# Nanobody designs against 2-hydroxychromene-2-carboxylate isomerase

Target, 2-hydroxychromene-2-carboxylate isomerase from Hyphomicrobiales: MPDPIRFYFDFASPYAYFAARQVDEIGAEFGRAVEWRPILMWAVLKAHGIAAPMDVPVKRAYMLNDMERSAAFFGMPYRRPVKLPLSSHLAGRLFYAVREQDPDKASALARRLLPAFFAEQWDISDAATLTELAAEVGIAPEMTAEALQGPVGRAGLEAAVADAVTAGVVGSPYFLVDGEGLFGADRLPQLRWFLGGGRT

Starting nanobody, numbered sequentially along the chain: QVQLQESGGGLVQAGGSLRLSCAASGSLSGIEYLGWYRQAPGKQRELVAVIQDDGANYADSVKGRFTISRDNAKNTVYLQMDSLRPEDTAVYYCNAEDLYSDENNYWGQGTQVTVSS

The predicted pose of the binder on its target:
Amino acid sequence: MPDPIRFYFDFASPYAYFAARQVDEIGAEFGRAVEWRPILMWAVLKAHGIAAPMDVPVKRAYMLNDMERSAAFFGMPYRRPVKLPLSSHLAGRLFYAVREQDPDKASALARRLLPAFFAEQWDISDAATLTELAAEVGIAPEMTAEALQGPVGRAGLEAAVADAVTAGVVGSPYFLVDGEGLFGADRLPQLRWFLGGGRT
Amino acid sequence: QVQLQESGGGLVQAGGSLRLSCAASGSLSGIEYLGWYRQAPGKQRELVAVIQDDGANYADSVKGRFTISRDNAKNTVYLQMDSLRPEDTAVYYCNAEDLYSDENNYWGQGTQVTVSS
Repeated sequence: MPDPIRFYFDFASPYAYFAARQVDEIGAEFGRAVEWRPILMWAVLKAHGIAAPMDVPVKRAYMLNDMERSAAFFGMPYRRPVKLPLSSHLAGRLFYAVREQDPDKASALARRLLPAFFAEQWDISDAATLTELAAEVGIAPEMTAEALQGPVGRAGLEAAVADAVTAGVVGSPYFLVDGEGLFGADRLPQLRWFLGGGRT
Repeated sequence: QVQLQESGGGLVQAGGSLRLSCAASGSLSGIEYLGWYRQAPGKQRELVAVIQDDGANYADSVKGRFTISRDNAKNTVYLQMDSLRPEDTAVYYCNAEDLYSDENNYWGQGTQVTVSS
């Protein structure tokens, strides 16, 4: 059984939203499962001693325009969020708490949250908003409340951040497969090439 | 610890204006966003406007009509609401959010805004 493609991403990253469909398509093309791993990019960058690009004014200005152009390039609906970046820790906790009980619902949740935030302007840092979106994919409000307040989601997200640091994740999205790491939505053609027999 | 207190709500005729204030007590150190949310009866709370060090952003429904601002000397954030419509009727909440900790997400108790025809 070949190992999955690990898809590290922050829910606050529009580039993860742009890449998500294609990484799933690449996984299907090569018979590789895609393991979605939400992380807190600020925490990973801090552990590496790297300044967050959105905190640097000239980089932020470039990135805000680049996100609009990238949405058009990928052919994806995009409305600039009112808060960008936003706190993604509640979304991450919810994902990992749900994954412990029902991996399919966690997968559906993650695939709902990205367009909710980037195409529909939902505030996914808000617990009430997360409760409503989780209900759309069959997660009961009581389960969401426990996931957001309890220890399982906190521990899962902390472990995912620690794993991402150890794996050398340097940005979102990041794809790790067969020991090879690729950073960025613009690396999807190289991911396909690598899985198709390209090797360094 | 941050405490937030809203004021300035009330009853106003459609087309009128109100200015909401949110006074913060305590340190805003680590707070990335100061913002206003609103909740109409039977609806989910929605983000209206947010201000951070490098600017302000607005929900599409209020853009061009509402202006968020801050006075750092008074530790206060404001929402100037012009051209008010009946659909702006809601309880308005002040919020302070830290991107790096869920323990530094603070809410006021809310102020009612009612816009009559």

Nothing here was measured experimentally; all structures and binding effects were computational predictions.

## 1. D98N + L99K

Together, these CDR3 replacements were predicted to be harmless but no help, so the starting nanobody remained the incumbent. Position 98 only grazed target S87 either way. K99 kept the leucine's contact with target P85 and gained a salt bridge to target D55, but lost the packing against target L86, perhaps an even trade.

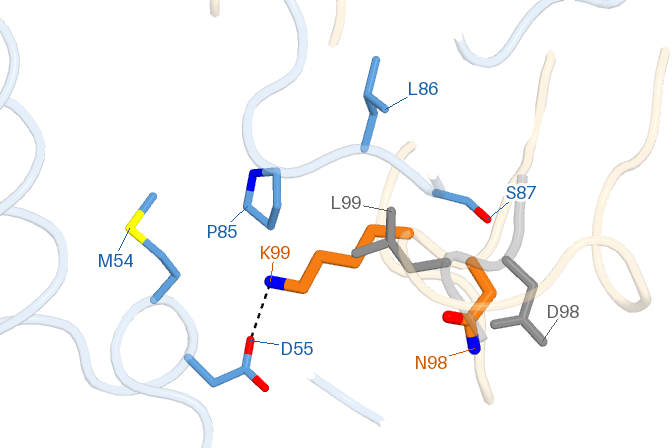
L99K and D98N beside target D55, P85, L86 and S87, with old side chains gray, new ones orange and target residues blue. Here and below, any dashes link polar atoms that lie close in one sampled model; the text counts only contacts that most of the models share.

## 2. D102Y

D102Y was predicted to boost binding and became the incumbent. The CDR3 aspartate had rested against target H89 and formed a salt bridge with target R93. Tyrosine instead lay against target L40, W42 and E158, while its backbone hydrogen-bonded to R93. Covering this largely nonpolar patch with a ring probably outweighed the lost charge pair.

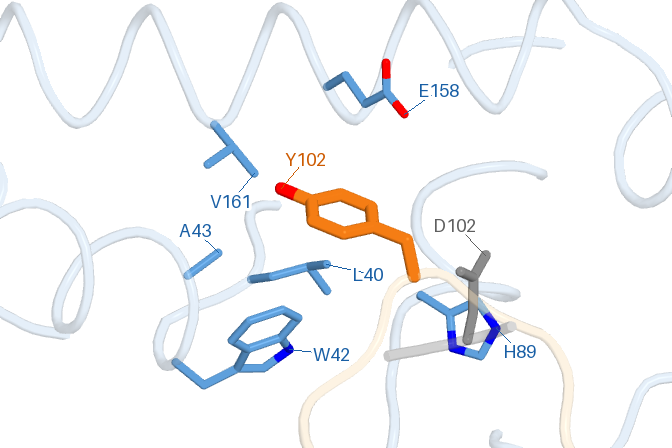
D102Y near target L40, W42, H89 and E158, with the old binder laid onto the new pose.

## 3. Y58G + L99I

This design ranked level with the incumbent and was set aside. CDR2 position 58 hardly reached target V82 before or after. Isoleucine preserved the leucine's packing along target P85, L86 and S87, suggesting that either aliphatic shape could fit.

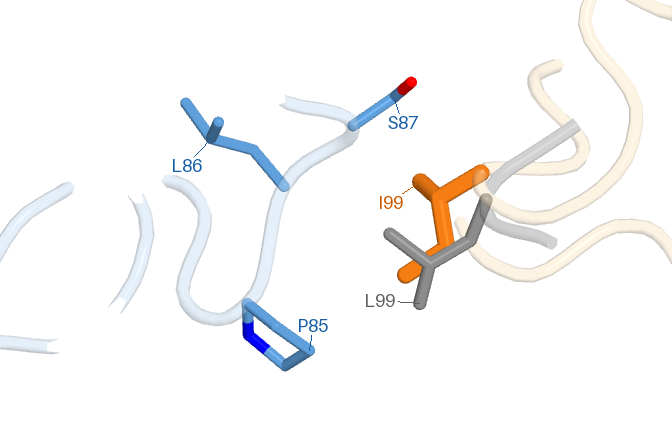
L99I alongside target P85, L86 and S87.

## 4. D98Y

D98Y was computed to be unfavorable and was dropped. Both side chains made only marginal contact with target S87. The binder's E103 and N104 lost hydrogen bonds to target H89 and R93, respectively, so the cost may have come indirectly through CDR3's shape.

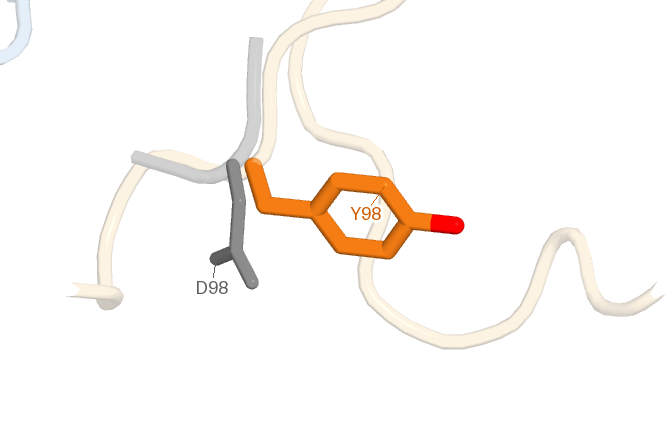
D98Y, with no target residue close enough to draw.

## 5. N104R

Arginine at CDR3 position 104 was predicted to diminish binding, and the incumbent stood. Asparagine had hydrogen-bonded to target R93, whereas arginine found no lasting partner. Repulsion between the positive side chains was a plausible cause.

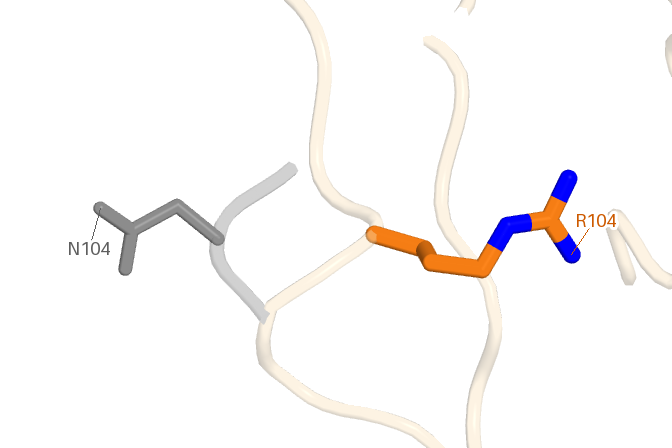
N104R, with the old binder laid onto the new pose and no target residue near enough to draw.

## 6. Y33P + V50P + A59G

This design ranked far lower and was discarded. Y33 in CDR1 and V50 in CDR2 had both leaned against target K83, and Y33 had hydrogen-bonded to the backbone of target P85; A59 had merely brushed target V82. The variant could not be placed reliably on the target. Proline cannot donate a backbone hydrogen bond and may have disturbed the nanobody's strands, though no replacement was isolated.

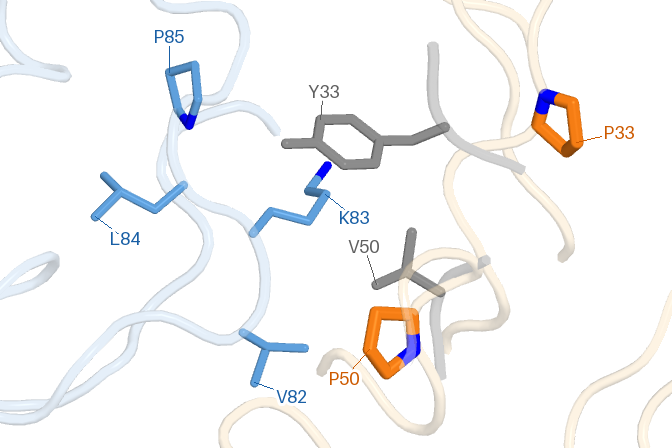
Y33P and V50P by target V82, K83, L84 and P85, with the variant laid onto the earlier design's pose.

## 7. N57I

N57I in CDR2 was predicted to be harmful and was not kept. Isoleucine still touched target V82 but could not reproduce the asparagine's hydrogen bond to its backbone. Binder D60 also lost its salt bridge with target R79. Even beside a valine, a polar group seemed useful.

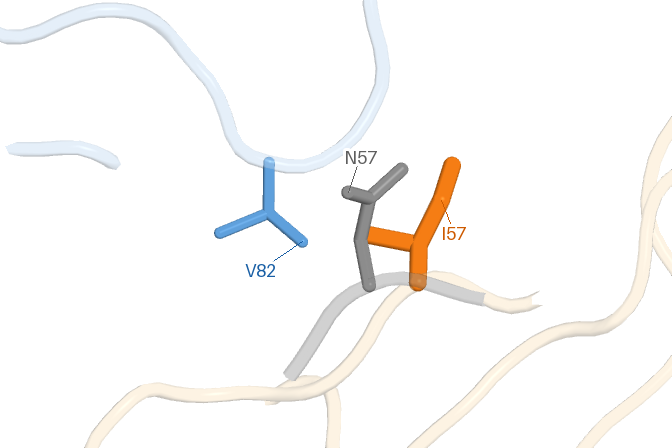
N57I next to target V82.

## 8. N104D

Aspartate at position 104 was computed to be favorable, giving a new incumbent. The hydrogen bond to target R93 became a salt bridge with almost no change in side-chain size. Together with the arginine result, this suggested a preference for negative charge here.

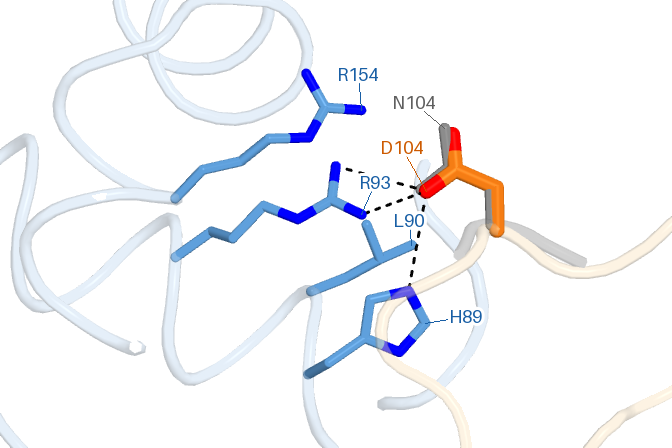
N104D among target H89, L90, R93 and R154.

## 9. E97L + L99I

This CDR3 pair was predicted to diminish binding sharply and was rejected. E97 had formed a salt bridge with target K83 and a hydrogen bond to the backbone of target S87; leucine kept only packing against K83. I99 still lay along target P85 and L86. Because L99I had been tolerated in design 3, losing the glutamate was the likelier cause.

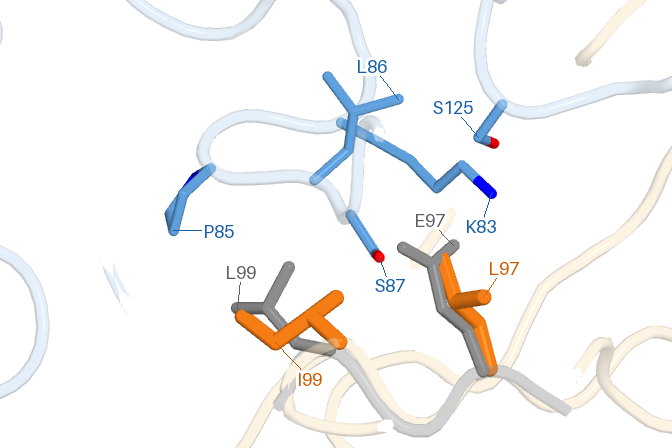
L99I and E97L near target K83, P85, L86, S87 and S125.

## 10. Q52R + G55E

The design with these CDR2 replacements ranked higher and took over as incumbent. Q52 had scarcely reached target R60, and G55 had no persistent contact. Now binder R52 formed a salt bridge with target D55, and binder E55 with target R60. Complementing these opposite charges probably helped, although each replacement's share was unresolved.

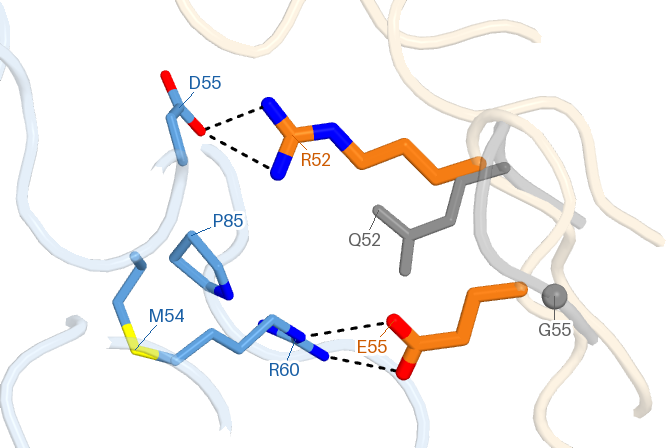
Q52R and G55E facing target M54, D55, R60 and P85.

## 11. L28I

L28I was computed to be neutral and was not adopted. Neither side chain at this CDR1 position engaged the target consistently.

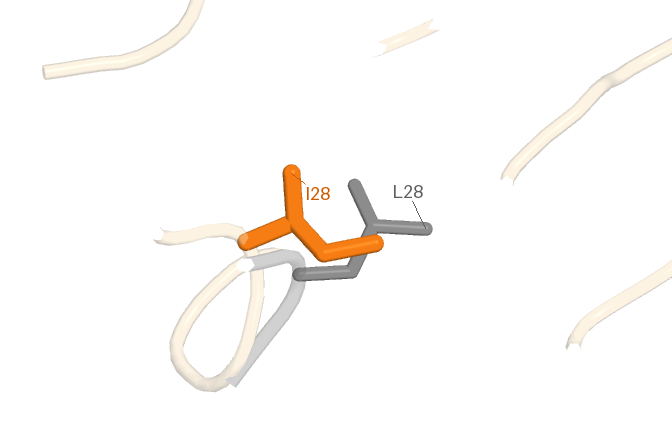
L28I, with no target residue within drawing range.

## 12. L28I + A56P

Combining L28I with A56P in CDR2 left predicted binding about the same, and the incumbent stayed. Neither position held a contact before or after, and the loop apparently accommodated proline.

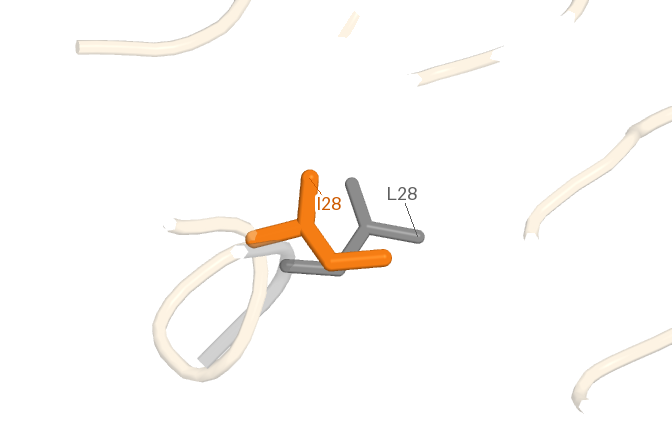
L28I in this design, without any target residue near enough to show.

## 13. Y33H + Y100W + Y102L

Replacing these tyrosines was predicted to be harmful, so all were retained. H33 still touched target K83 but lost the packing and backbone hydrogen bond at target P85. W100 in CDR3 stayed against target W42 without the tyrosine's hydrogen bond to target D55. L102 touched target H89 instead of covering L40, W42, L157 and E158. Any of these losses could have contributed.

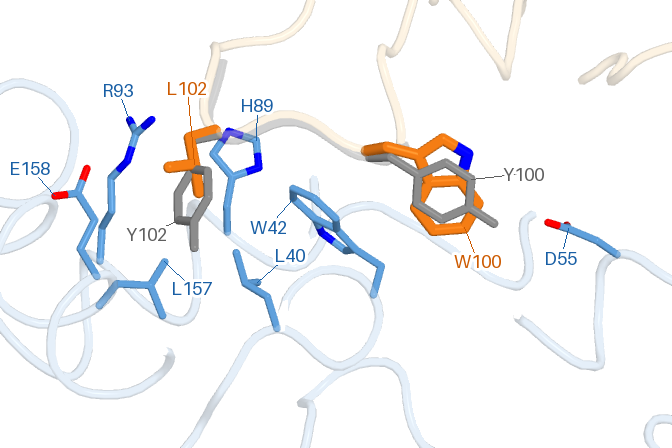
Y102L and Y100W with target L40, W42, D55, H89, L157 and E158.

## 14. R52W

R52W ranked lower, leaving arginine in place. Tryptophan settled against target M54, R60 and P85 but gave up the salt bridge to target D55. Here, charge pairing appeared more valuable than added bulk.

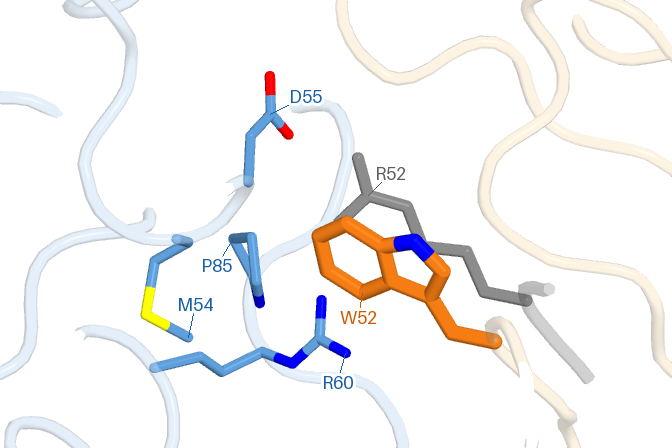
R52W amid target M54, D55, R60 and P85.

## 15. E55L + Y58D + Y102F

This combination was computed to be strongly unfavorable and was abandoned. L55 lost the salt bridge to target R60, while position 58 remained at the fringe of target V82. F102 preserved the ring's packing against target L40, W42, L157 and E158. The lost charge pair, the new aspartate or the missing hydroxyl could have mattered; the contacts did not account for so large a drop.

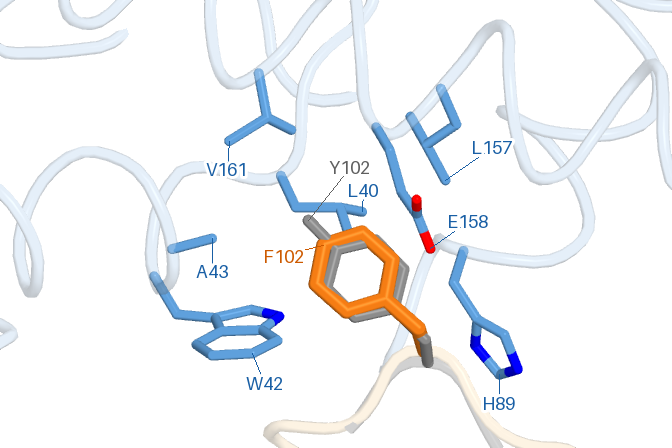
Y102F against target L40, W42, L157 and E158.

## 16. A56P + D98Y + N105G

These replacements were jointly predicted to be helpful, and all entered the incumbent. P56 remained clear of the target, Y98 only skimmed target S87, and G105 shed the asparagine's faint contacts with target K83 and S125. Binder E97 traded its S87 contacts for a hydrogen bond to S125, and binder Y100 reached target A52. Since D98Y alone had ranked lower and A56P had appeared neutral, glycine may have let CDR3 settle differently, but it was never tested alone.

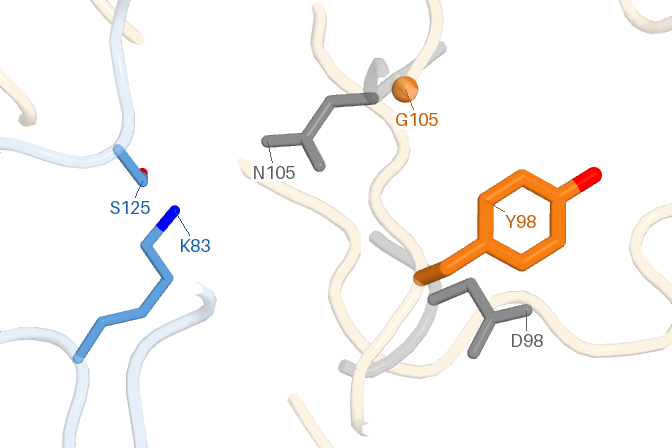
D98Y and N105G near target K83 and S125.

## 17. Y100E

Y100E was predicted to be harmless, without a gain, and was not carried forward. Glutamate kept contact with target W42, but lost target A52 and replaced a hydrogen bond to target D55 with a close approach of like charges. Binder E55 also lost its salt bridge to target R60. The contacts did not explain why these changes were tolerated.

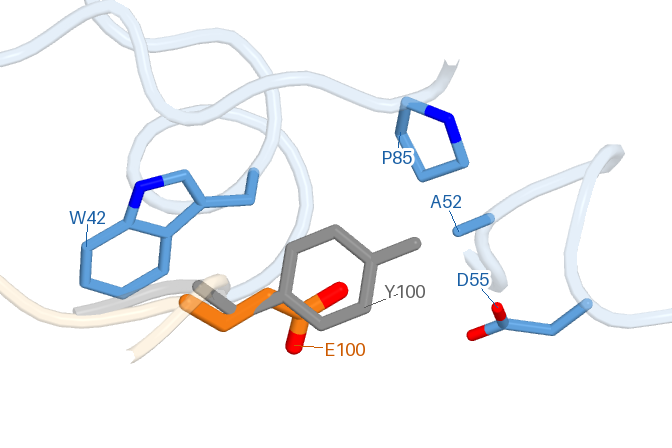
Y100E beside target W42, A52, D55 and P85.

## 18. E55D + Y102Q + D104Y

This design was predicted to diminish binding, and the incumbent held. Binder D55 preserved the salt bridge to target R60. Q102 hydrogen-bonded to target R93 and still touched L40, but left W42, L157 and E158. Y104 reached target L90 and L148 while reducing the R93 salt bridge to a hydrogen bond. Binder E97 also lost its bridge to target K83. The new contacts apparently could not offset these losses.

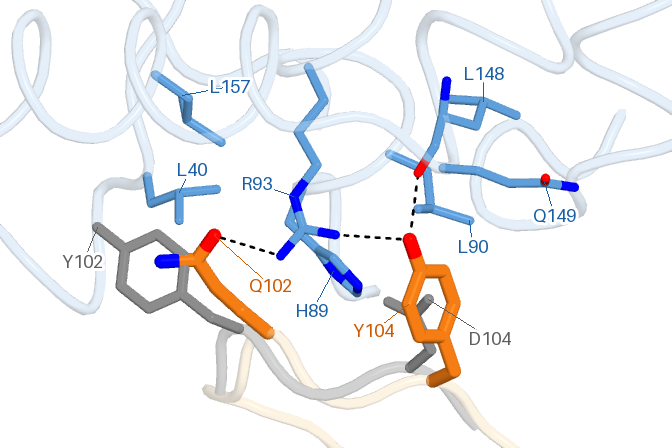
Y102Q and D104Y among target L40, H89, L90, R93, L148 and L157.

## Final design and the target's preferences

Design 16 was the best overall, ranking far higher than the start with a confidently predicted interface. It carried Q52R + G55E + A56P + D98Y + D102Y + N104D + N105G.

Final sequence: QVQLQESGGGLVQAGGSLRLSCAASGSLSGIEYLGWYRQAPGKQRELVAVIRDDEPNYADSVKGRFTISRDNAKNTVYLQMDSLRPEDTAVYYCNAEYLYSYEDGYWGQGTQVTVSS

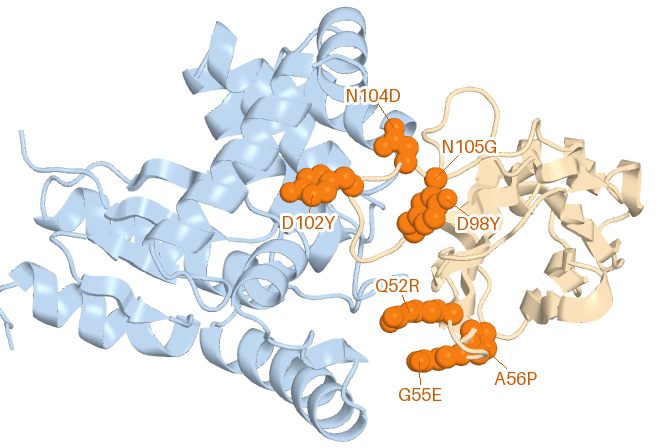
The final complex, with the target pale blue, the binder pale orange and side chains that differ from the start as orange spheres.

The predictions favored tyrosine at binder position 102, covering target L40, W42, L157 and E158, together with matched charges: D104 opposite target R93, E97 opposite target K83, and R52 opposite target D55. An acid at binder position 55 complemented target R60, though its own contribution remained uncertain.

Along the target's 82–87 loop, the favored design kept Y33 and V50 against K83, a polar N57 beside V82, and an aliphatic residue at 99 against P85 and L86. Framework residues Y37, R45 and D60 paired with target D123, D126 and R79, respectively, but were never varied. Positions 28, 56 and 100 tolerated the replacements seen in designs 11, 12 and 17.

The predictions argued against positive charge at 104, nonpolar substitutes for the polar side chains at 52, 57 and probably 97, and the combination containing prolines at 33 and 50. Tyrosine at 98 was favored only in the design that also introduced P56 and G105.